Designing a minibinder against an ArsR family regulator

Target, a DNA-binding transcriptional ArsR family regulator from Micrococcales: MTMQPDLRDQELEAPLDEAAAIAPAAALFHALSEPTRLLILQHLFSGEHRVRELTEHLGLAQSTVSAHLACLRDCGLVRSRAEGRASMFSLVDPDRLTALFAVTEGLLAATGSAVTLCTHLTQQNQTEQDRTEQDRTEQNRAEQDQTEQERSA

Starting binder, 90 residues: NKLNITLEEFEEIMKKKLEELLKQFPEISEEDKERYRKQFENISKRYRLRLKLLGIEFNEKVYKKYKSDFEIFMSYVASDLEKIKKKLKQ

Predicted starting complex, target first:
Amino acid sequence: MTMQPDLRDQELEAPLDEAAAIAPAAALFHALSEPTRLLILQHLFSGEHRVRELTEHLGLAQSTVSAHLACLRDCGLVRSRAEGRASMFSLVDPDRLTALFAVTEGLLAATGSAVTLCTHLTQQNQTEQDRTEQDRTEQNRAEQDQTEQERSA
Amino acid sequence: NKLNITLEEFEEIMKKKLEELLKQFPEISEEDKERYRKQFENISKRYRLRLKLLGIEFNEKVYKKYKSDFEIFMSYVASDLEKIKKKLKQ
């Protein structure tokens, strides 16, 4: 019945219908807005983990980790399976999550924030004045160690 | 002469470091150790995928980030292996 060229009433209904249609996306971004949940997701990029491993690695209470995992599972980012008495958690789609995090890094870089999301959360990006070459010459040592091993005869 | 390795060479060095860590725990089965090798492979896949998606090359800044990330991963592996070892000693 709303065939008239003036669509004012239709536009009001359309925004409400479109808001309901995007609710799953809003829930996903809400789940991602919590720093602790981002840490958990980053940790799971290496593969499935027991809840106890996540609590130990992240230094968090088990109830805290379990609540965050439930939230991540409810929005479809992680899944669980039983293994004996343990619950094992893993990413549903690690490749797509990596892609989302990489694009997010690009958006943040455009606004001046140097954040790496596709690794464990190591936010010590050294400034340009000290690039860690003083304390971390491991590239040179690793190459020398590799050469020495190959040379041993 | 700052960075003279490829991503593949970096990954080989990191894999070698993981294997040296695993050798320090002869009490732990190869099946349990294989879990950590698989974790490293997943991390390596993520490193490659991130560079591809961002359209950036493996340069000194990337090297520093990935080396630091790998060191954190190694600390978690070492912690896990020590706990497994303690349980086996009873």

The binder's second helix lies against target Phe45 and Ser46 and a helical stretch where Thr98, Ala99 and Ala102 sit between acidic Asp95 and Glu105. Its third helix meets target His43, Glu56, His57 and the loop around His120. All structures and binding effects here are computed estimates that only experiments could confirm.

Problem: What does p.Leu53Met + p.Leu54Glu + p.Lys64Glu do to the starting design?

Solution: It is predicted to be strongly deleterious, and no reliable complex emerges. Both leucines normally cover target Ala102, while binder Lys64 has no lasting contact. A new acid near target Glu105 may be repelled, though the replacements cannot be judged separately.

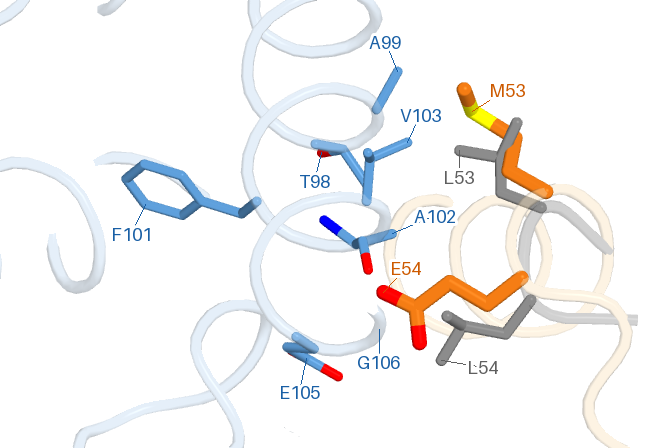
Replacements p.Leu53Met + p.Leu54Glu overlaid on the earlier pose near target Thr98, Ala102 and Glu105, with old side chains gray, new ones orange and target residues blue. Here and below, any dashes link polar atoms that lie close in one sampled model; the text follows the consensus of the predictions, so the two can differ.

Problem: How does p.Arg46Trp + p.Lys65His fare?

Solution: It ranks far worse, again without a dependable pose. Binder Arg46 rests against target Phe45 and hydrogen-bonds to the Cys118 backbone, whereas binder Lys65 only grazes target Thr116. A rigid, bulky indole may not fit where arginine does.

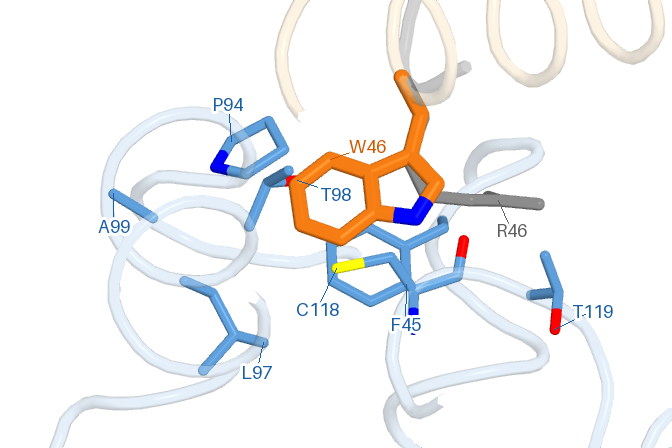
Replacement p.Arg46Trp overlaid on the earlier pose near target Phe45 and Cys118.

Problem: What follows from p.Phe73Trp + p.Lys83Ile in the third helix?

Solution: The predicted effect is positive, and this variant becomes the current lead. The binder shifts, and its Trp73 settles against target His120, which phenylalanine hardly reaches. Binder Ile83 gives up a salt bridge to target Glu56, so that pairing appears dispensable.

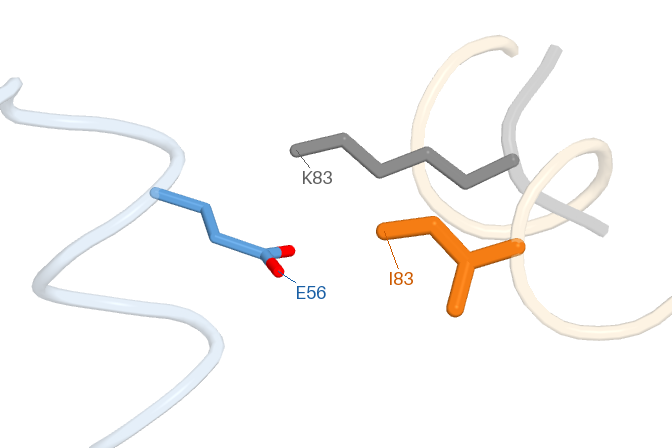
Replacement p.Lys83Ile beside target Glu56.

Problem: Where does p.Arg46Phe + p.Tyr47Gln + p.Lys87Glu rank?

Solution: It ranks better, and all three replacements carry forward. In an adjusted pose, binder Phe46 keeps arginine's contacts with target Phe45 and Thr98 and adds the loop from Cys118 to His120. Binder Glu87 turns a like-charge encounter with target Arg52 into a salt bridge, while position 47 stays marginal. Both packing and charge may contribute.

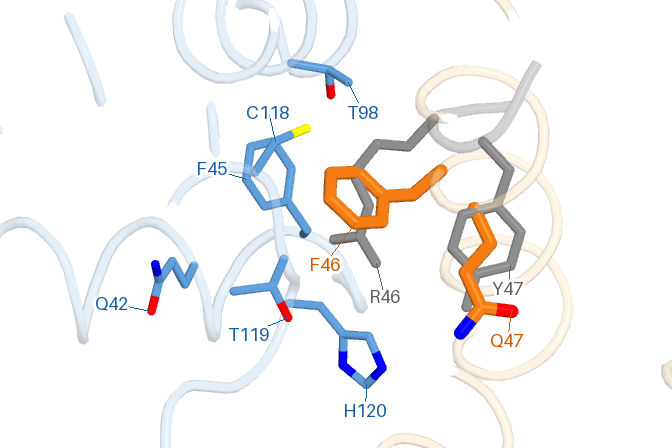
Replacements p.Arg46Phe + p.Tyr47Gln near target Phe45, Thr98 and His120.

Problem: Does p.Phe46Tyr + p.Leu54Arg help or hurt?

Solution: It is expected to help and becomes the current lead. As the binder moves, its Tyr46 leaves the target loop, stays against Phe45, meets Pro94 and hydrogen-bonds to Asp95. Binder Arg54 retains contact with target Ala102 and adds a salt bridge to Glu105. Each side chain offers a nonpolar body with a polar tip, which plausibly suits this acid-bordered surface.

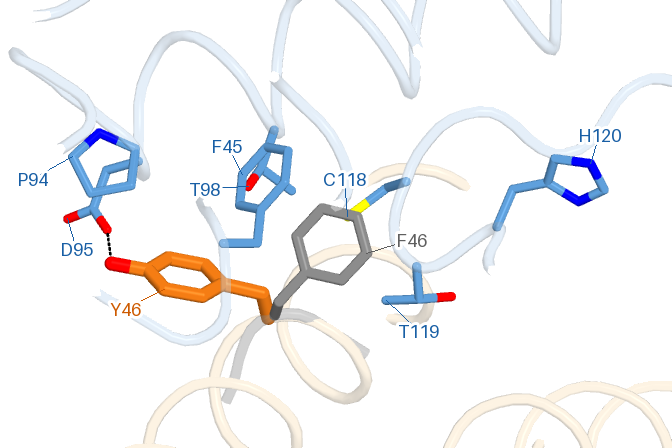
Replacement p.Phe46Tyr near target Phe45, Pro94 and Asp95.

Problem: What happens with p.Arg54Tyr + p.Glu60Asp?

Solution: The calculation strongly disfavors it. Binder Tyr54 touches target Glu105 but loses the salt bridge and the Ala102 contact, and the shifted binder sheds loop contacts. Position 60 has no steady partner either way, so losing arginine is the likelier cause.

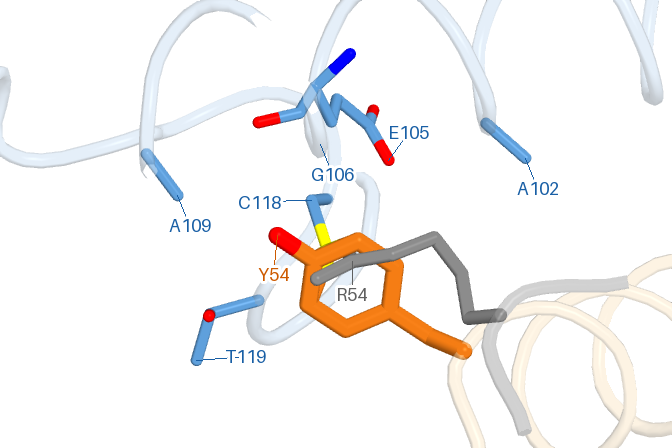
Replacement p.Arg54Tyr near target Ala102 and Glu105.

Problem: How does p.Gln39Phe + p.Tyr46Phe + p.Leu49Met compare with the current lead?

Solution: It ranks worse. Binder Phe39 extends from target Ser46 to Gly47 and His49, and binder Met49 reaches target Asp95 as well as Thr98. However, binder Phe46 cannot hydrogen-bond to Asp95, and the bond from binder Lys65 to target His120 disappears as the pose changes. Extra packing apparently fails to compensate.

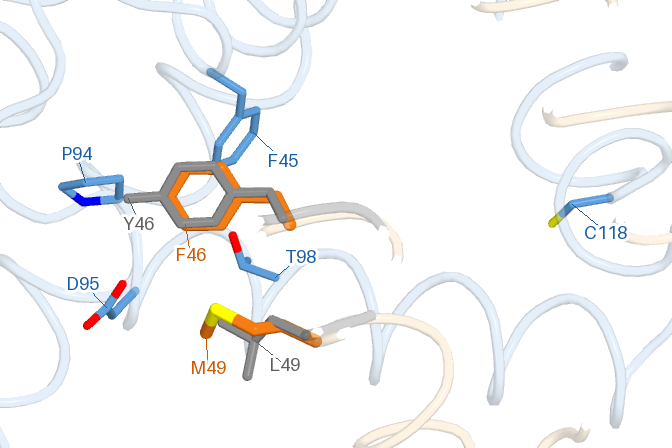
Replacements p.Tyr46Phe + p.Leu49Met near target Phe45, Asp95 and Thr98.

Problem: What should we expect of p.Asp69Leu + p.Glu87Asn?

Solution: The predicted effect is negative. Binder Asp69 hydrogen-bonds to the backbone of target Leu121, whereas leucine simply leans on Thr119, and the bond to His120 also goes. Position 87 by now lacks a steady partner, which points toward the lost loop bonds.

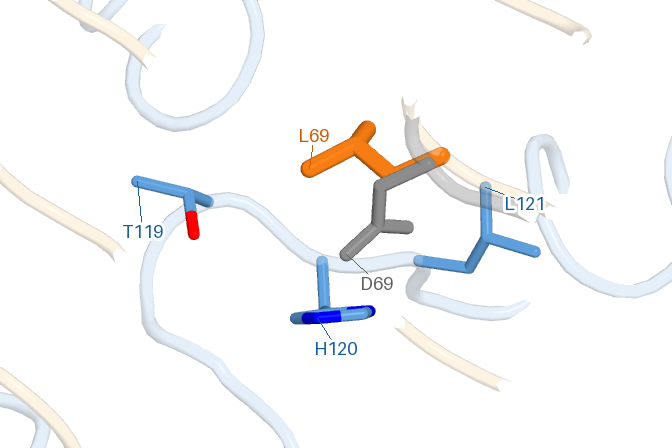
Replacement p.Asp69Leu beside target Thr119, His120 and Leu121.

Problem: What is the effect of p.Ile43Glu + p.Gln47Ala + p.Glu87Gln?

Solution: It is expected to hurt considerably. Binder Glu43 stays on target Ser46 and gains a hydrogen bond to His120, but binder Lys65 loses its own as the pose moves. Alanine nearly abandons target Thr119, and binder Gln87 merely brushes target Arg52. These exchanges do not readily explain so large a drop.

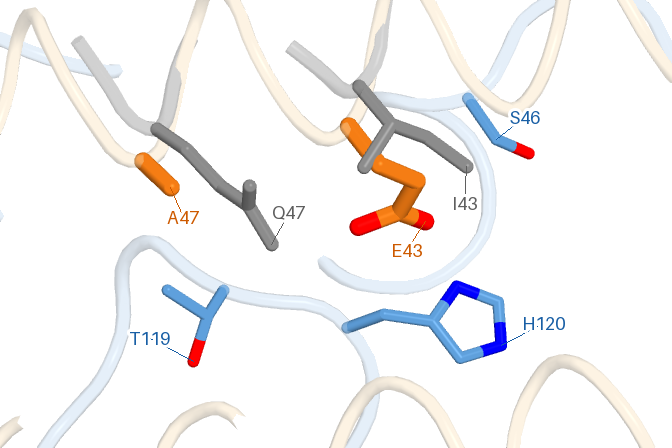
Replacements p.Ile43Glu + p.Gln47Ala near target Ser46, Thr119 and His120.

Problem: How does the calculation judge p.Leu53Arg + p.Lys65Asn?

Solution: It is predicted to be neutral, so the current lead stays. Binder Arg53 keeps target Ala99 but releases Thr98 and Ala102, and binder Asn65 loses target His120. Why these losses cost so little is unclear from the contacts.

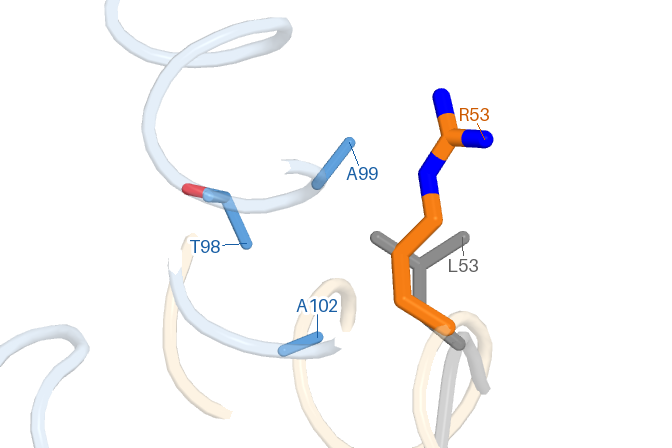
Replacement p.Leu53Arg near target Thr98, Ala99 and Ala102.

Problem: What comes of p.Asn42Asp + p.Tyr46Val + p.Lys65Met?

Solution: This variant ranks far worse and cannot be placed reliably. The original residues hydrogen-bond to the target's Ser46 backbone, Asp95 and His120, respectively. Since the previous variant tolerates losing Lys65, suspicion falls more on the new charge at 42 and the missing ring at 46.

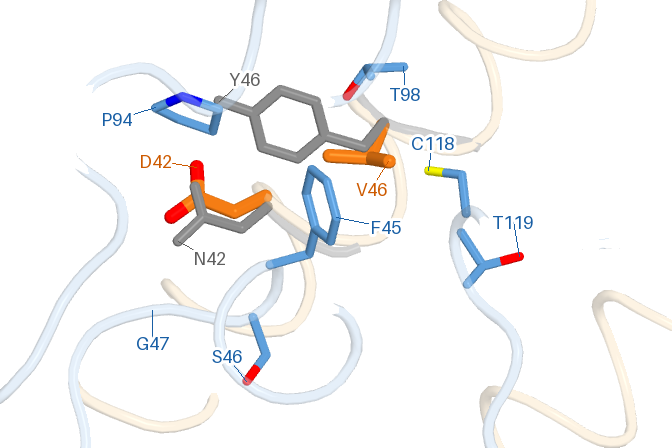
Replacements p.Asn42Asp + p.Tyr46Val overlaid on the earlier pose near target Phe45, Ser46 and Pro94.

Problem: Where does p.Lys33Thr + p.Arg50Leu + p.Arg54Leu land?

Solution: It is predicted to be strongly deleterious. The leucines still touch target Cys118 and Ala102, but both salt bridges to Glu105 vanish and the binder shifts. With position 33 making no steady contact, the lost charge pairing probably matters most.

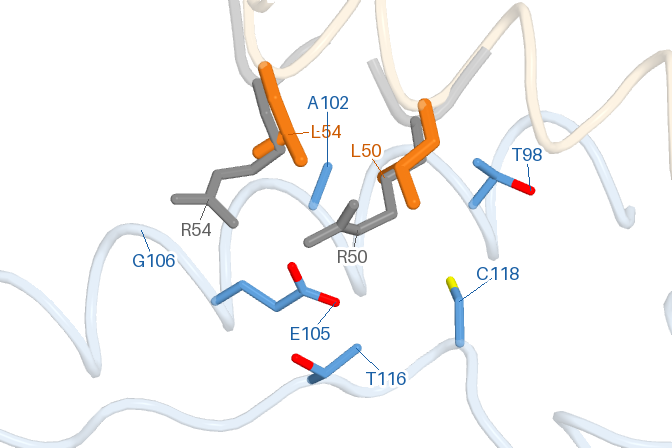
Replacements p.Arg50Leu + p.Arg54Leu near target Ala102, Glu105 and Cys118.

Problem: What do the charge reversals p.Arg50Glu + p.Asp80Lys bring?

Solution: The predicted effect is sharply negative, with no trustworthy pose. Binder Glu50 would face target Glu105 with a like charge in place of a salt bridge. Lysine at 80 might ease repulsion from target Glu53, but it removes the aspartate that hydrogen-bonds to His57.

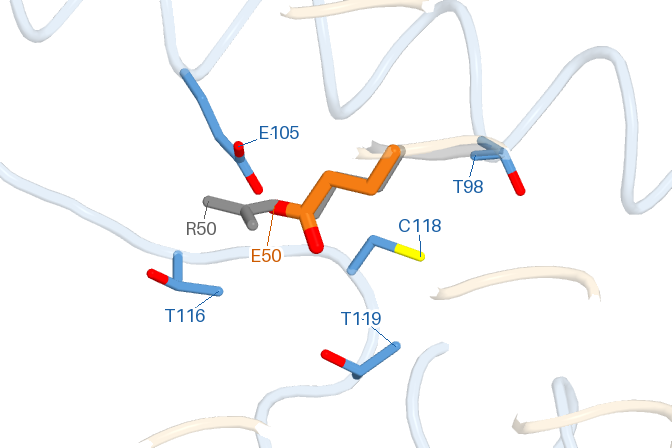
Replacement p.Arg50Glu overlaid on the earlier pose near target Glu105 and Cys118.

Problem: And what of p.Lys38Leu + p.Arg50Lys?

Solution: It is disfavored by the calculation. Binder Lys50 preserves the bridge to target Glu105 but moves from Cys118 toward Ala102, and binder Lys45 loses its bridge to target Asp95. Position 38 only skims target Ser46 either way, suggesting that arginine's shape matters alongside its charge.

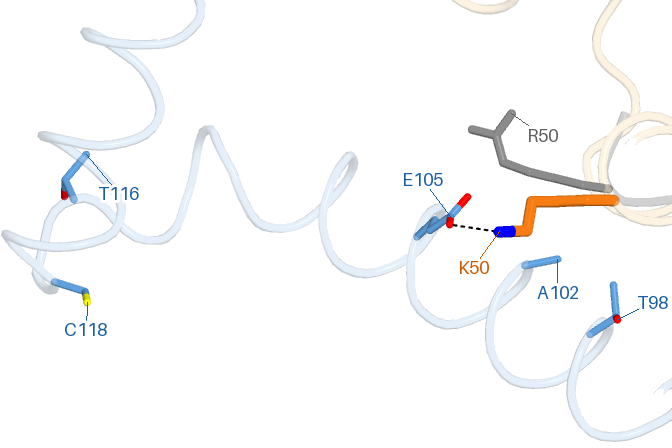
Replacement p.Arg50Lys near target Ala102, Glu105 and Cys118.

Problem: How does p.Leu49Phe + p.Tyr76Met perform?

Solution: It ranks far worse. Binder Met76 still touches target His43 and His57 but lacks tyrosine's hydrogen bond to the His57 backbone. Binder Phe49 spreads from target Thr98 to Asp95, and the shifted pose loses loop contacts. Either replacement could be responsible.

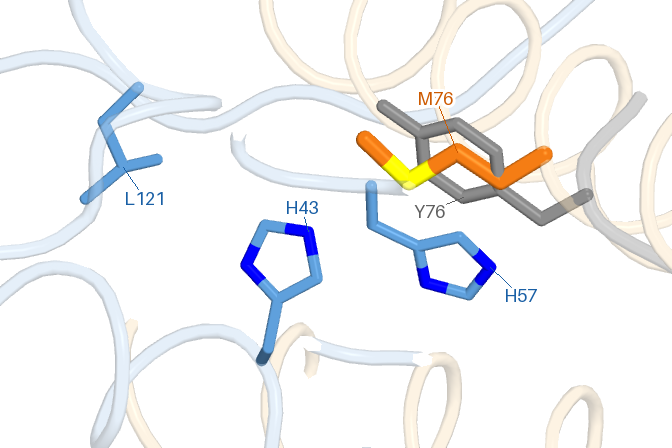
Replacement p.Tyr76Met near target His43, His57 and Leu121.

The best design overall carries p.Arg46Tyr + p.Tyr47Gln + p.Leu54Arg + p.Phe73Trp + p.Lys83Ile + p.Lys87Glu. It ranks far better than the start and has a confidently predicted interface.

Final binder: NKLNITLEEFEEIMKKKLEELLKQFPEISEEDKERYRKQFENISKYQRLRLKLRGIEFNEKVYKKYKSDFEIWMSYVASDLEIIKKELKQ

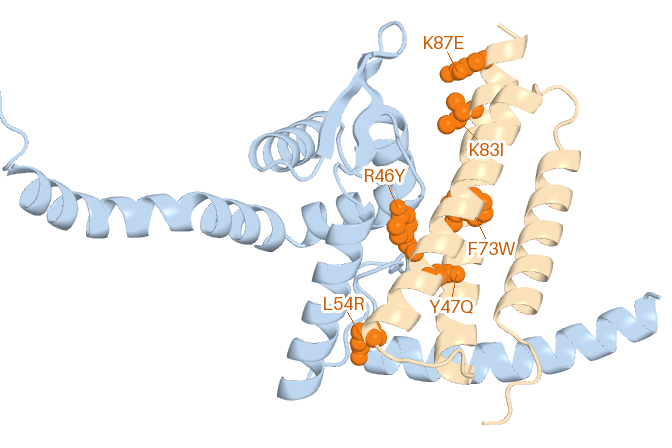
The final complex, with the target pale blue, the binder pale orange and side chains that differ from the start as orange spheres.

On the binder's second helix, the predictions favor Tyr46, with its ring against target Phe45 and its hydroxyl toward Asp95, and arginines at 50 and 54 paired with target Glu105. Binder Asn42 and Lys45 add polar links, while Leu49 and Leu53 cover the patch around target Thr98. On the third helix, they favor hydrogen-bonding side chains: binder Asp69 for the target's Leu121 backbone, and binder Tyr76 and Asp80 for target His57.

Disfavored variants include those that remove positive charge near target Glu105, put tryptophan or valine at binder position 46, or trade hydrogen bonds for nonpolar contact alone. Because every variant combines replacements, these preferences for individual positions remain inferences.